# Fitting a minibinder to an archaeal VRR-NUC domain

A phenylalanine sits on one of the strands of our target, a VRR-NUC domain-containing protein from Archaea, offering a broad, oily ring to any partner. Around it lie more hydrophobic side chains, a strand with backbone groups available for pairing, and loops that carry asparagines.

The target sequence: MIDKKTQGKRNRVSGSRFELKVRKNLESKGWIVLKNPNNVVNKQFIQGKSKYNPFTKRLMMNSGGFPDFICFRMIIVTNVNSPEVPNKLYEVIGVEVKSNGYLDKIEKQKCQWLLDNNVFSKILIASKSKIRGEIIYKEFKN

The starting design, a 72-residue minibinder: MIIYKLAIIKKDKKSGLHLAQLYESDDLEKLKKIAKENGAEDPDEIELDDDAPYFLPNKKDGSLFVFWKEKE

Here is the predicted structure of the unmutated complex.
Amino acid sequence: MIDKKTQGKRNRVSGSRFELKVRKNLESKGWIVLKNPNNVVNKQFIQGKSKYNPFTKRLMMNSGGFPDFICFRMIIVTNVNSPEVPNKLYEVIGVEVKSNGYLDKIEKQKCQWLLDNNVFSKILIASKSKIRGEIIYKEFKN
Amino acid sequence: MIIYKLAIIKKDKKSGLHLAQLYESDDLEKLKKIAKENGAEDPDEIELDDDAPYFLPNKKDGSLFVFWKEKE
């Protein structure tokens, strides 16, 4: 069944397949991966004002968040000074999925803002490799 | 079986890294209490969708609270 709606669904599914591949790859390396709903809007990192959909009981966002993922990976810390805090700490990074590896001007500005305002320690850009099945991770501006 | 998760994300001044403390519980109210004790505002309002984490900033110190749930 090929029509304009079906073609649009195919394009969205193809992008979602690479994003899922990136998610699975990060998880295989020990990252906990969450889809990030927050975006950089008017110099803030916030979830956009949601429209509540009473039929699905979901928050409706204008677009997905930026970066695509917030990722956590355990760092073994032997000296935790707070007795009420678990002994396990996690490094936190952002990951943006870009199949062609290209960020536009606005996306570059968002990444720079997030780093300048200490939202993440680093942001990785995940892109397709010439080698089938491989994913390239490049750190933004580092 | 649903397990709830909370990440409290803070900037570590010594390393410059953003670090998270992760908690889990089968009782979301326990996690809301932990978030409130750590400065989260209005965590009692949180309702979690299956695939949508919820982000709540701490306006007092810039922490970030992330809630989500996982199924076994």
């Amino acid at each position: 069944m090929i029509d304009k709606k079906t073609q649009g669904k195919r394009n969205r599914v193809s992008g979602s397949r690479f994003e899922l591949k990136v998610r699975k790859n990060l998880e295989s390396k020990g990252w906990i991966v969450l889809k990030n709903p927050n975006n950089v809007v008017n110099k803030q990192f916030i979830q956009g004002k949601s429209k509540y959909n009473p039929f699905t009981k979901r928050l409706m966002m204008n677009s997905g968040g930026f970066p695509d993922f917030i990722c956590f990976r355990m760092i073994i810390v032997t000296n935790v000074n707070s007795p009420e805090v678990p002994n396990k700490l996690y490094e936190v990074i952002g990951v943006e999925v870009k199949s062609n590896g290209y960020l536009d001007k606005i996306e570059k500005q968002k990444c720079q803002w997030l780093l300048d305002n200490n939202v993440f320690s680093k942001i990785l850009i995940a892109s397709k490799s010439k080698i089938r099945g491989e994913i390239i991770y490049k750190e933004f501006k580092n | 079986m649903i397990i709830y998760k909370l990440a409290i994300i803070k900037k570590d001044k010594k390393s410059g890294l953003h670090l998270a403390q992760l908690y889990e519980s089968d009782d979301l109210e326990k996690l809301k209490k932990i978030a409130k004790e750590n400065g989260a505002e209005d965590p009692d309002e949180i309702e979690l969708d299956d695939d949508a984490p919820y982000f709540l900033p701490n306006k007092k110190d810039g922490s970030l609270f992330v809630f989500w749930k996982e199924k076994e």

Nothing here comes from experiment: the structures and the effects on binding are all computational predictions.

The binder's second strand pairs with the target, with backbone hydrogen bonds from binder H18 to target V92 and from binder A20 to target Y90. The phenylalanine, target F72, touches binder A7, I9 and A20. Further along, binder F55 meets the target loop N36 to N38, and binder W68 rests against target L34. In each round, a script makes one or more replacements in the best design so far, and the variant is compared with that design.

## Round 1: A20E and Q21F

Together, A20E and Q21F are predicted to be very harmful, and the starting design stays. Binder A20 had faced target F72, and Q21 had touched target L89, but the variant has no reliable docked structure. Forcing a charged glutamate against an aromatic ring is a plausible cause, though this round cannot separate the two replacements.

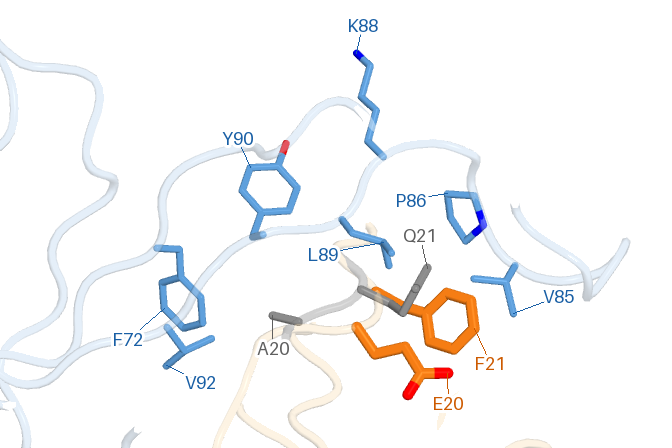
A20E and Q21F laid onto the earlier design's pose near target F72, L89 and Y90, with old side chains gray, new ones orange and target residues blue. The close-ups each come from a single predicted structure, whose polar contacts are dashed; the description keeps to bonds found in a majority of the models.

## Round 2: H18V

With H18V, the design is expected to be a much stronger binder, and it becomes the best design so far. The histidine hydrogen-bonded to the backbone of target N118, V119 and S121. Valine gives up those side-chain bonds but nestles against the target from N118 to S121, keeping its own backbone bonds to V92 and S121. Valine favors strands and has no polar atoms to bury, which may outweigh the lost bonds.

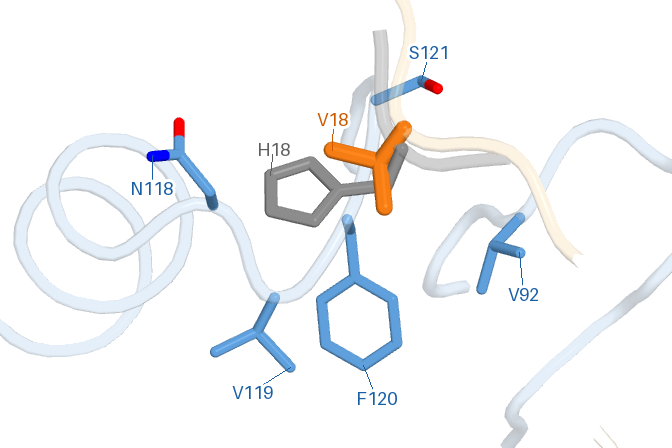
H18V beside target V92, N118, V119, F120 and S121.

## Round 3: L17F and F55V

The pair L17F and F55V is expected to help, and both are carried forward. At binder position 55, valine keeps the phenylalanine's contacts with target N38, F45 and I70, adds P37, and makes a backbone hydrogen bond to N38. A smaller side chain may let the backbone approach that loop. The new F17 only grazes target E91 and S121, so the valine looks the likelier contributor.

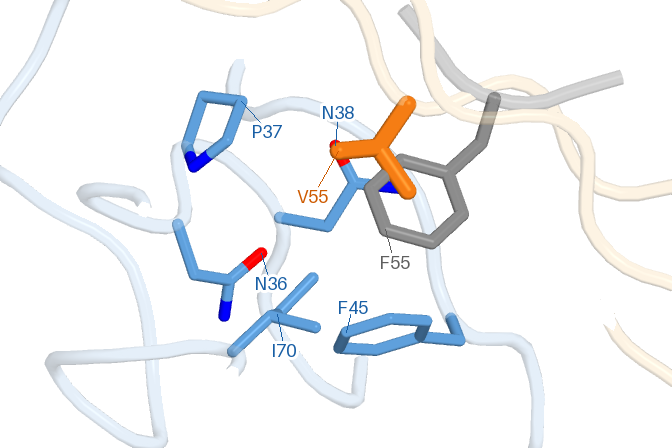
F55V among target P37, N38, F45 and I70.

## Round 4: G62K and L64H

The variant carrying G62K and L64H is predicted to bind worse and is dropped. Where glycine made no lasting contact, K62 reaches target N117 and N118 and bonds to the backbone of D116. Binder position 64, however, moves from target F45 to V119, and binder V55 loses its bond to target N38. The new contacts apparently do not repay those given up.

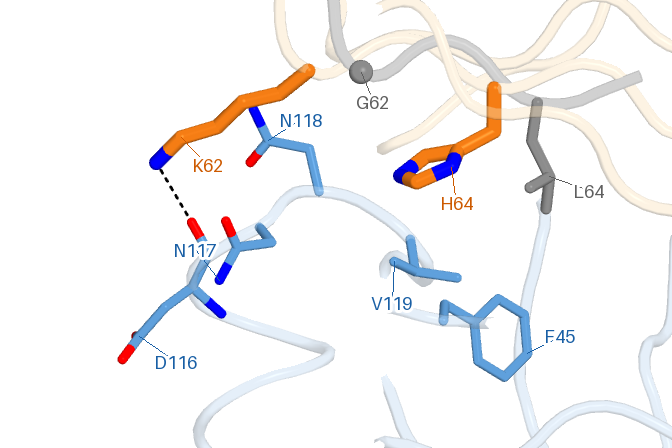
G62K and L64H with target F45, D116, N117, N118 and V119.

## Round 5: Q21F, V55F and W68Y

Combining Q21F, V55F and W68Y is expected to hurt badly, so none is kept. Binder F21 touches target L89, just as glutamine did. F55 loses target F45 and the bond to N38, while Y68 holds target L34 but lacks the tryptophan's contact with F72. Either loss could matter.

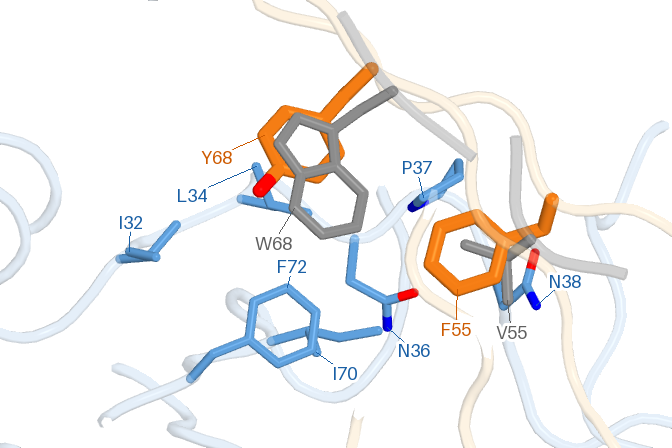
V55F and W68Y near target L34, P37, N38, I70 and F72.

## Round 6: V55F

On its own, V55F gives what is expected to be a weaker binder, and valine stays. The ring touches target N38, F45 and I70, but the P37 contact and the backbone bond to N38 disappear. Binder L64 and W68 also lose target F45 and F72, respectively. This reversal isolates position 55 and supports crediting the valine in round 3.

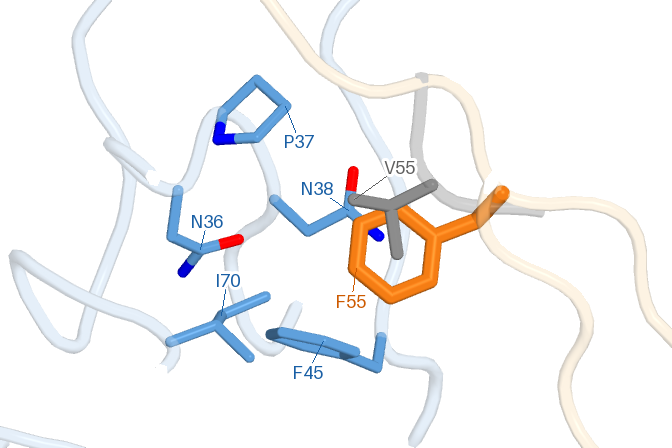
V55F against target P37, N38, F45 and I70.

## Round 7: L19A and G62K

L19A with G62K is predicted to be harmless, but with no gain the pair is not adopted. Binder position 19 trades target I75 for L89, and K62 finds no steady partner this time. Neither the leucine's bulk nor the glycine seems essential.

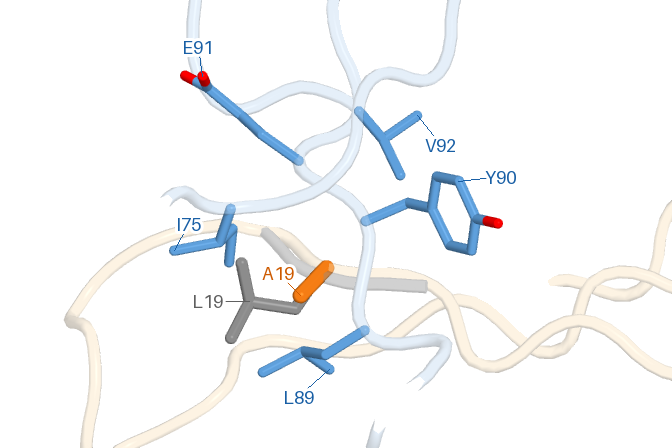
L19A near target I75, L89 and E91.

## Round 8: I9Y and L22N

After I9Y and L22N, the design is predicted to bind far more weakly, and both are discarded. Binder I9 had touched target F72 and V92, and L22 had lain against target Y90. Now the complex cannot be modelled with confidence. Tyrosine may crowd the interface, or asparagine may be too polar for its aromatic neighbor.

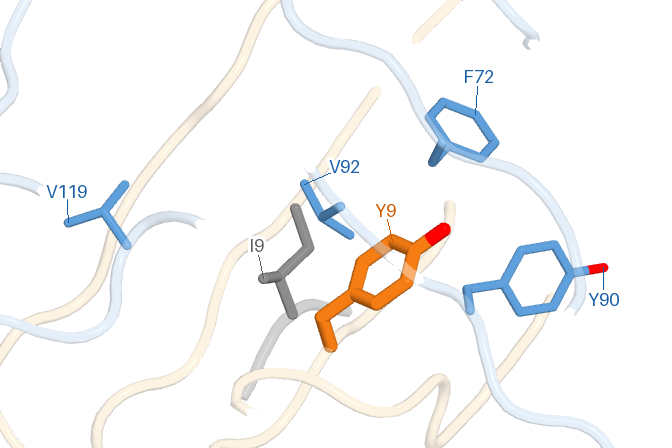
I9Y with target F72, Y90, V92 and V119.

## Round 9: K11E and V55F

K11E plus V55F is predicted to be harmful and goes no further. Despite the reversed charge, binder E11 touches and hydrogen-bonds to target N118 as lysine did; an asparagine's amide can both donate and accept. F55 again lacks the backbone bond to target N38, and since V55F was unfavorable alone, it could account for the result.

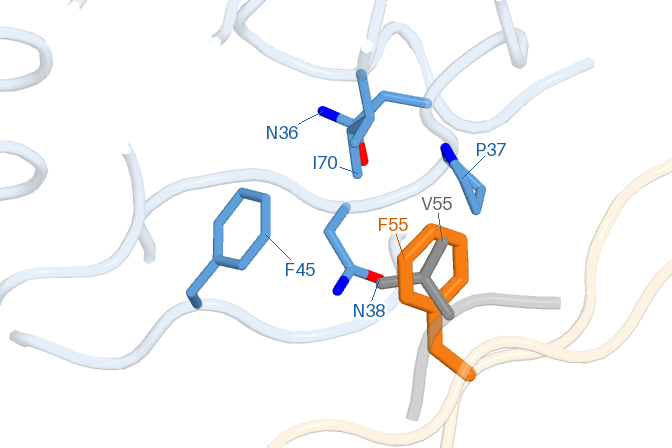
V55F beside target P37, N38, F45 and I70.

## Round 10: F17L, Q21F and L22I

With F17L, Q21F and L22I, the design is predicted to bind more tightly, making this the best design so far. Binder F21 extends the glutamine's contact with target L89 to P86 and K88, and neighboring Y23 also reaches P86. I22 keeps target Y90 and adds F72, while the restored L17 only brushes the surface.

Broader hydrophobic contact is a reasonable explanation, though no single replacement can take the credit. Q21F was also present in rounds 1 and 5, so its companions probably caused those setbacks.

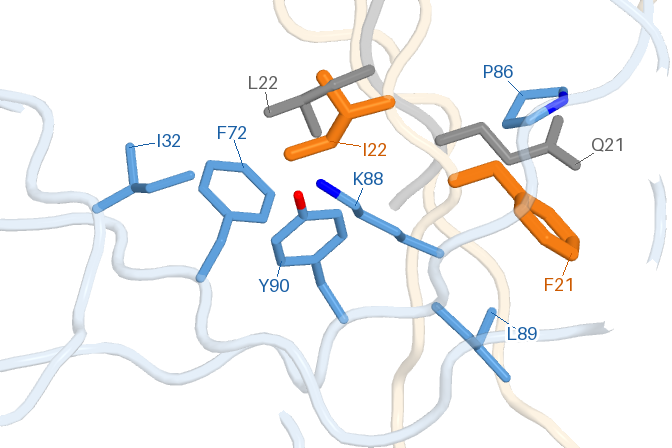
Q21F and L22I among target F72, P86, K88, L89 and Y90.

## Round 11: I9N

I9N is predicted to bind about as well as the best design so far, which stays in place. Asparagine keeps target V92 but loses F72, which binder V66 now touches, perhaps in compensation. Position 9 can apparently accept a polar residue of modest size.

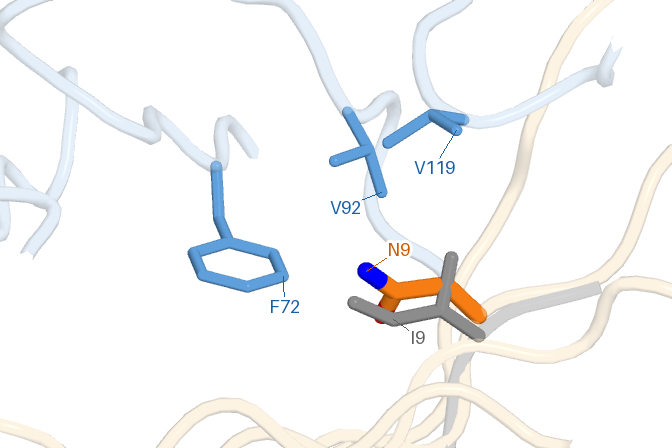
I9N near target F72, V92 and V119.

## Round 12: L19F

L19F is expected to hurt, so leucine remains. It touches target L89 and E91, whereas phenylalanine retains only L89, and binder V18 next door loses target V119. Since alanine was tolerated in round 7, the trouble may be fitting a rigid ring here.

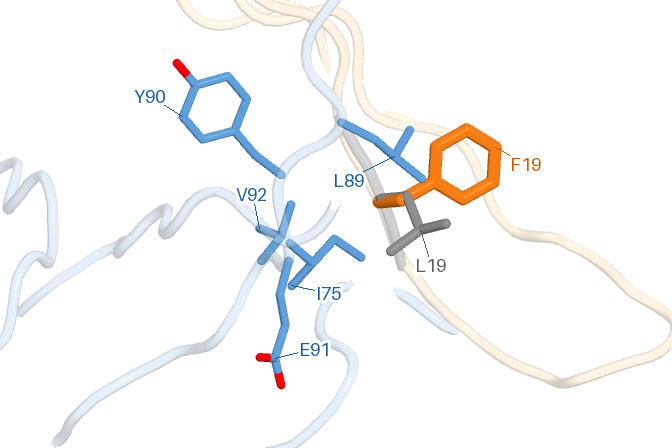
L19F beside target I75, L89 and E91.

## Round 13: W68F

The W68F variant is predicted to bind more weakly and is set aside. Tryptophan spans target L34 and F72, but phenylalanine reaches only L34, like the tyrosine in round 5. Bridging the two seems to take the larger, fused ring.

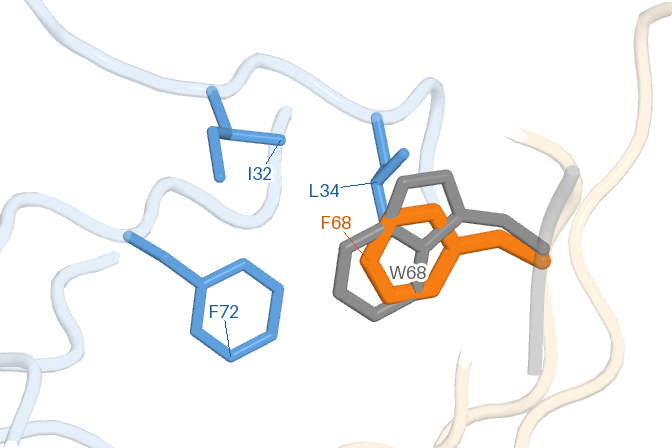
W68F with target I32, L34 and F72.

## Round 14: A20I

A20I is predicted to bind far worse, and alanine is retained. No dependable model of the complex emerges. Alanine's methyl group meets target F72 just where its backbone bonds to target Y90, so a larger side chain probably pries the strands apart. Isoleucine is uncharged, suggesting that size alone could also explain the glutamate result in round 1.

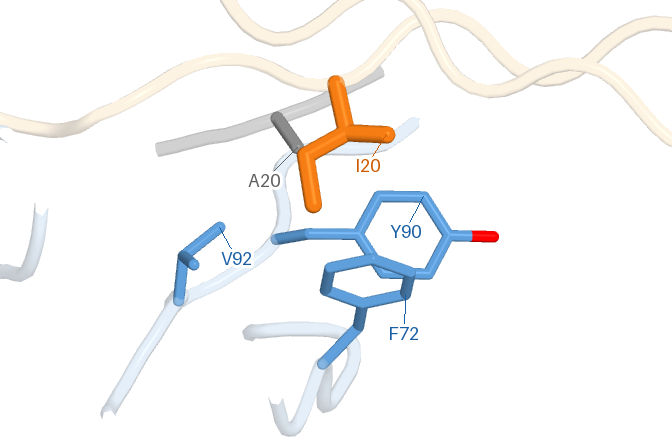
A20I at target F72, Y90 and V92.

## Round 15: L17M, L64V and E70I

The set L17M, L64V and E70I is expected neither to help nor to hurt, and it is not carried forward. Binder M17 gains firmer contact with target E91, while V64 leaves target F45 and skims V119. Binder position 70 has no steady contact as either residue. These positions may be peripheral, or small effects may cancel.

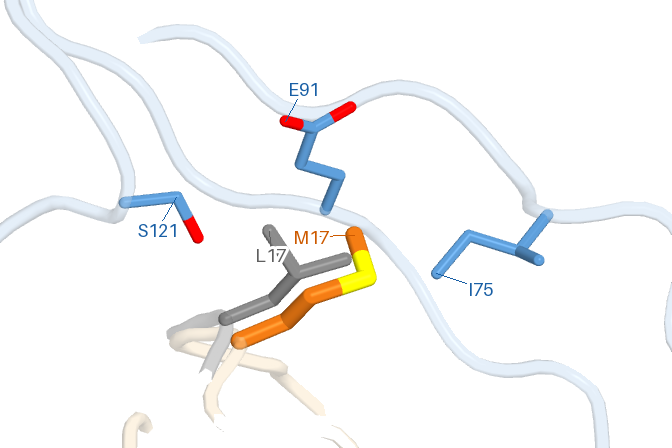
L17M near target I75, E91 and S121.

## Round 16: L17F and I22T

A much weaker binder is expected from L17F with I22T, and neither is kept. Binder position 17 remains marginal. T22 holds target Y90 but loses F72, and binder L19 and F21 lose target E91 and K88, respectively. Threonine is branched like isoleucine but shorter and polar, probably a poor match for two aromatic rings. With F17 tolerated earlier, it is the main suspect.

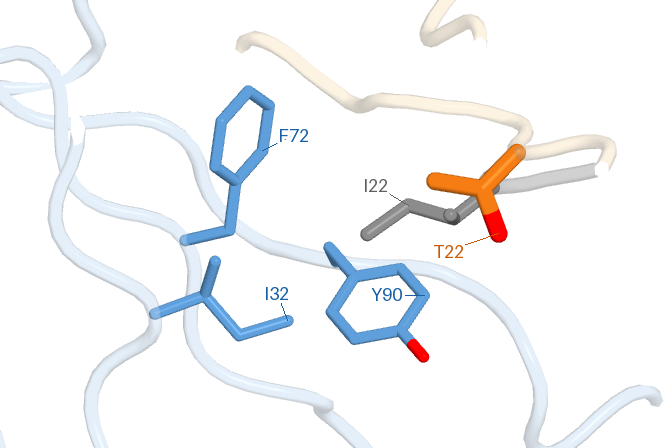
I22T beside target I32, F72 and Y90.

## Round 17: V18F and V55L

Enlarging both valines, with V18F and V55L, is predicted to be very harmful, so the valines stay. Binder F18 keeps its backbone bonds but no longer nestles against target V92. L55 adds target I70, and its backbone bond shifts from N38 to Q47. Both sites may be too tight for larger residues, although their separate costs are unknown.

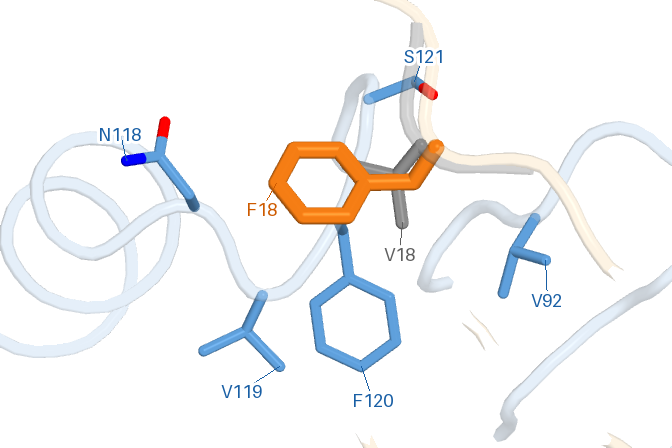
V18F with target V92, N118, V119, F120 and S121.

## Round 18: I22W

The design with I22W is predicted to bind worse and is not adopted. Tryptophan keeps target F72 and Y90, adds I32 and K88, and even forms a backbone bond with K88. Meanwhile binder L19, F21 and W68 lose target E91, K88 and F72, respectively. The big ring may win its contacts by displacing its neighbors.

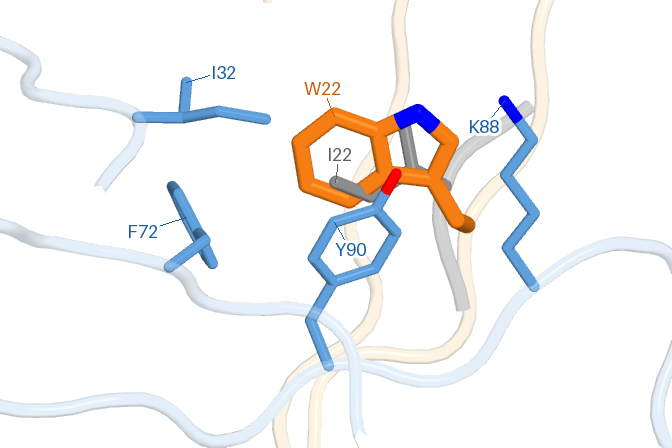
I22W among target I32, F72, K88 and Y90.

## What the predictions favor

The best design overall comes from round 10 and carries H18V, Q21F, L22I and F55V. It is predicted to bind far better than the start, with a confidently modelled interface.

The final sequence: MIIYKLAIIKKDKKSGLVLAFIYESDDLEKLKKIAKENGAEDPDEIELDDDAPYVLPNKKDGSLFVFWKEKE

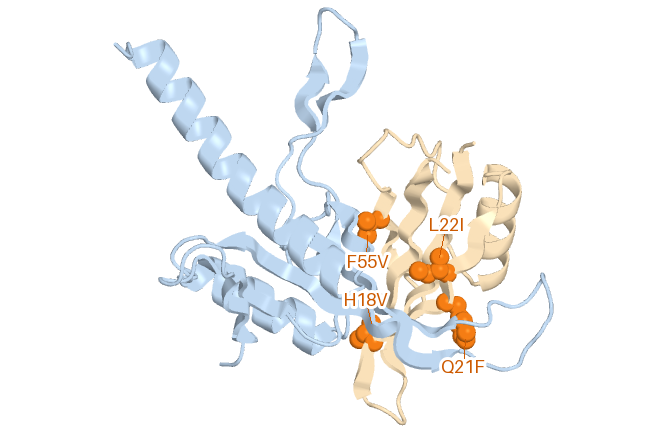
The final complex, with the target pale blue, the binder pale orange and side chains that differ from the start as orange spheres.

The predictions favor a binder strand paired with target Y90 and V92, with side chains sized to fit. Binder position 18 does best with a compact valine against target V92 and the N118 to S121 loop. Position 20 needs to stay small, as alanine, opposite target F72. Position 22 suits a medium hydrophobic residue such as isoleucine, touching target F72 and Y90, and phenylalanine at 21 fits over target P86, K88 and L89.

Away from that strand, valine is favored at binder position 55, where the backbone bonds to target N38, and tryptophan at 68, bridging target L34 and F72. Binder positions 9 and 17 appear more forgiving.

The changes to avoid are added bulk at binder position 20, rings at 19 or 55, a smaller ring at 68 and tryptophan at 22. Polar residues at 22 and phenylalanine at 18 also look risky, though they were only tried alongside other replacements.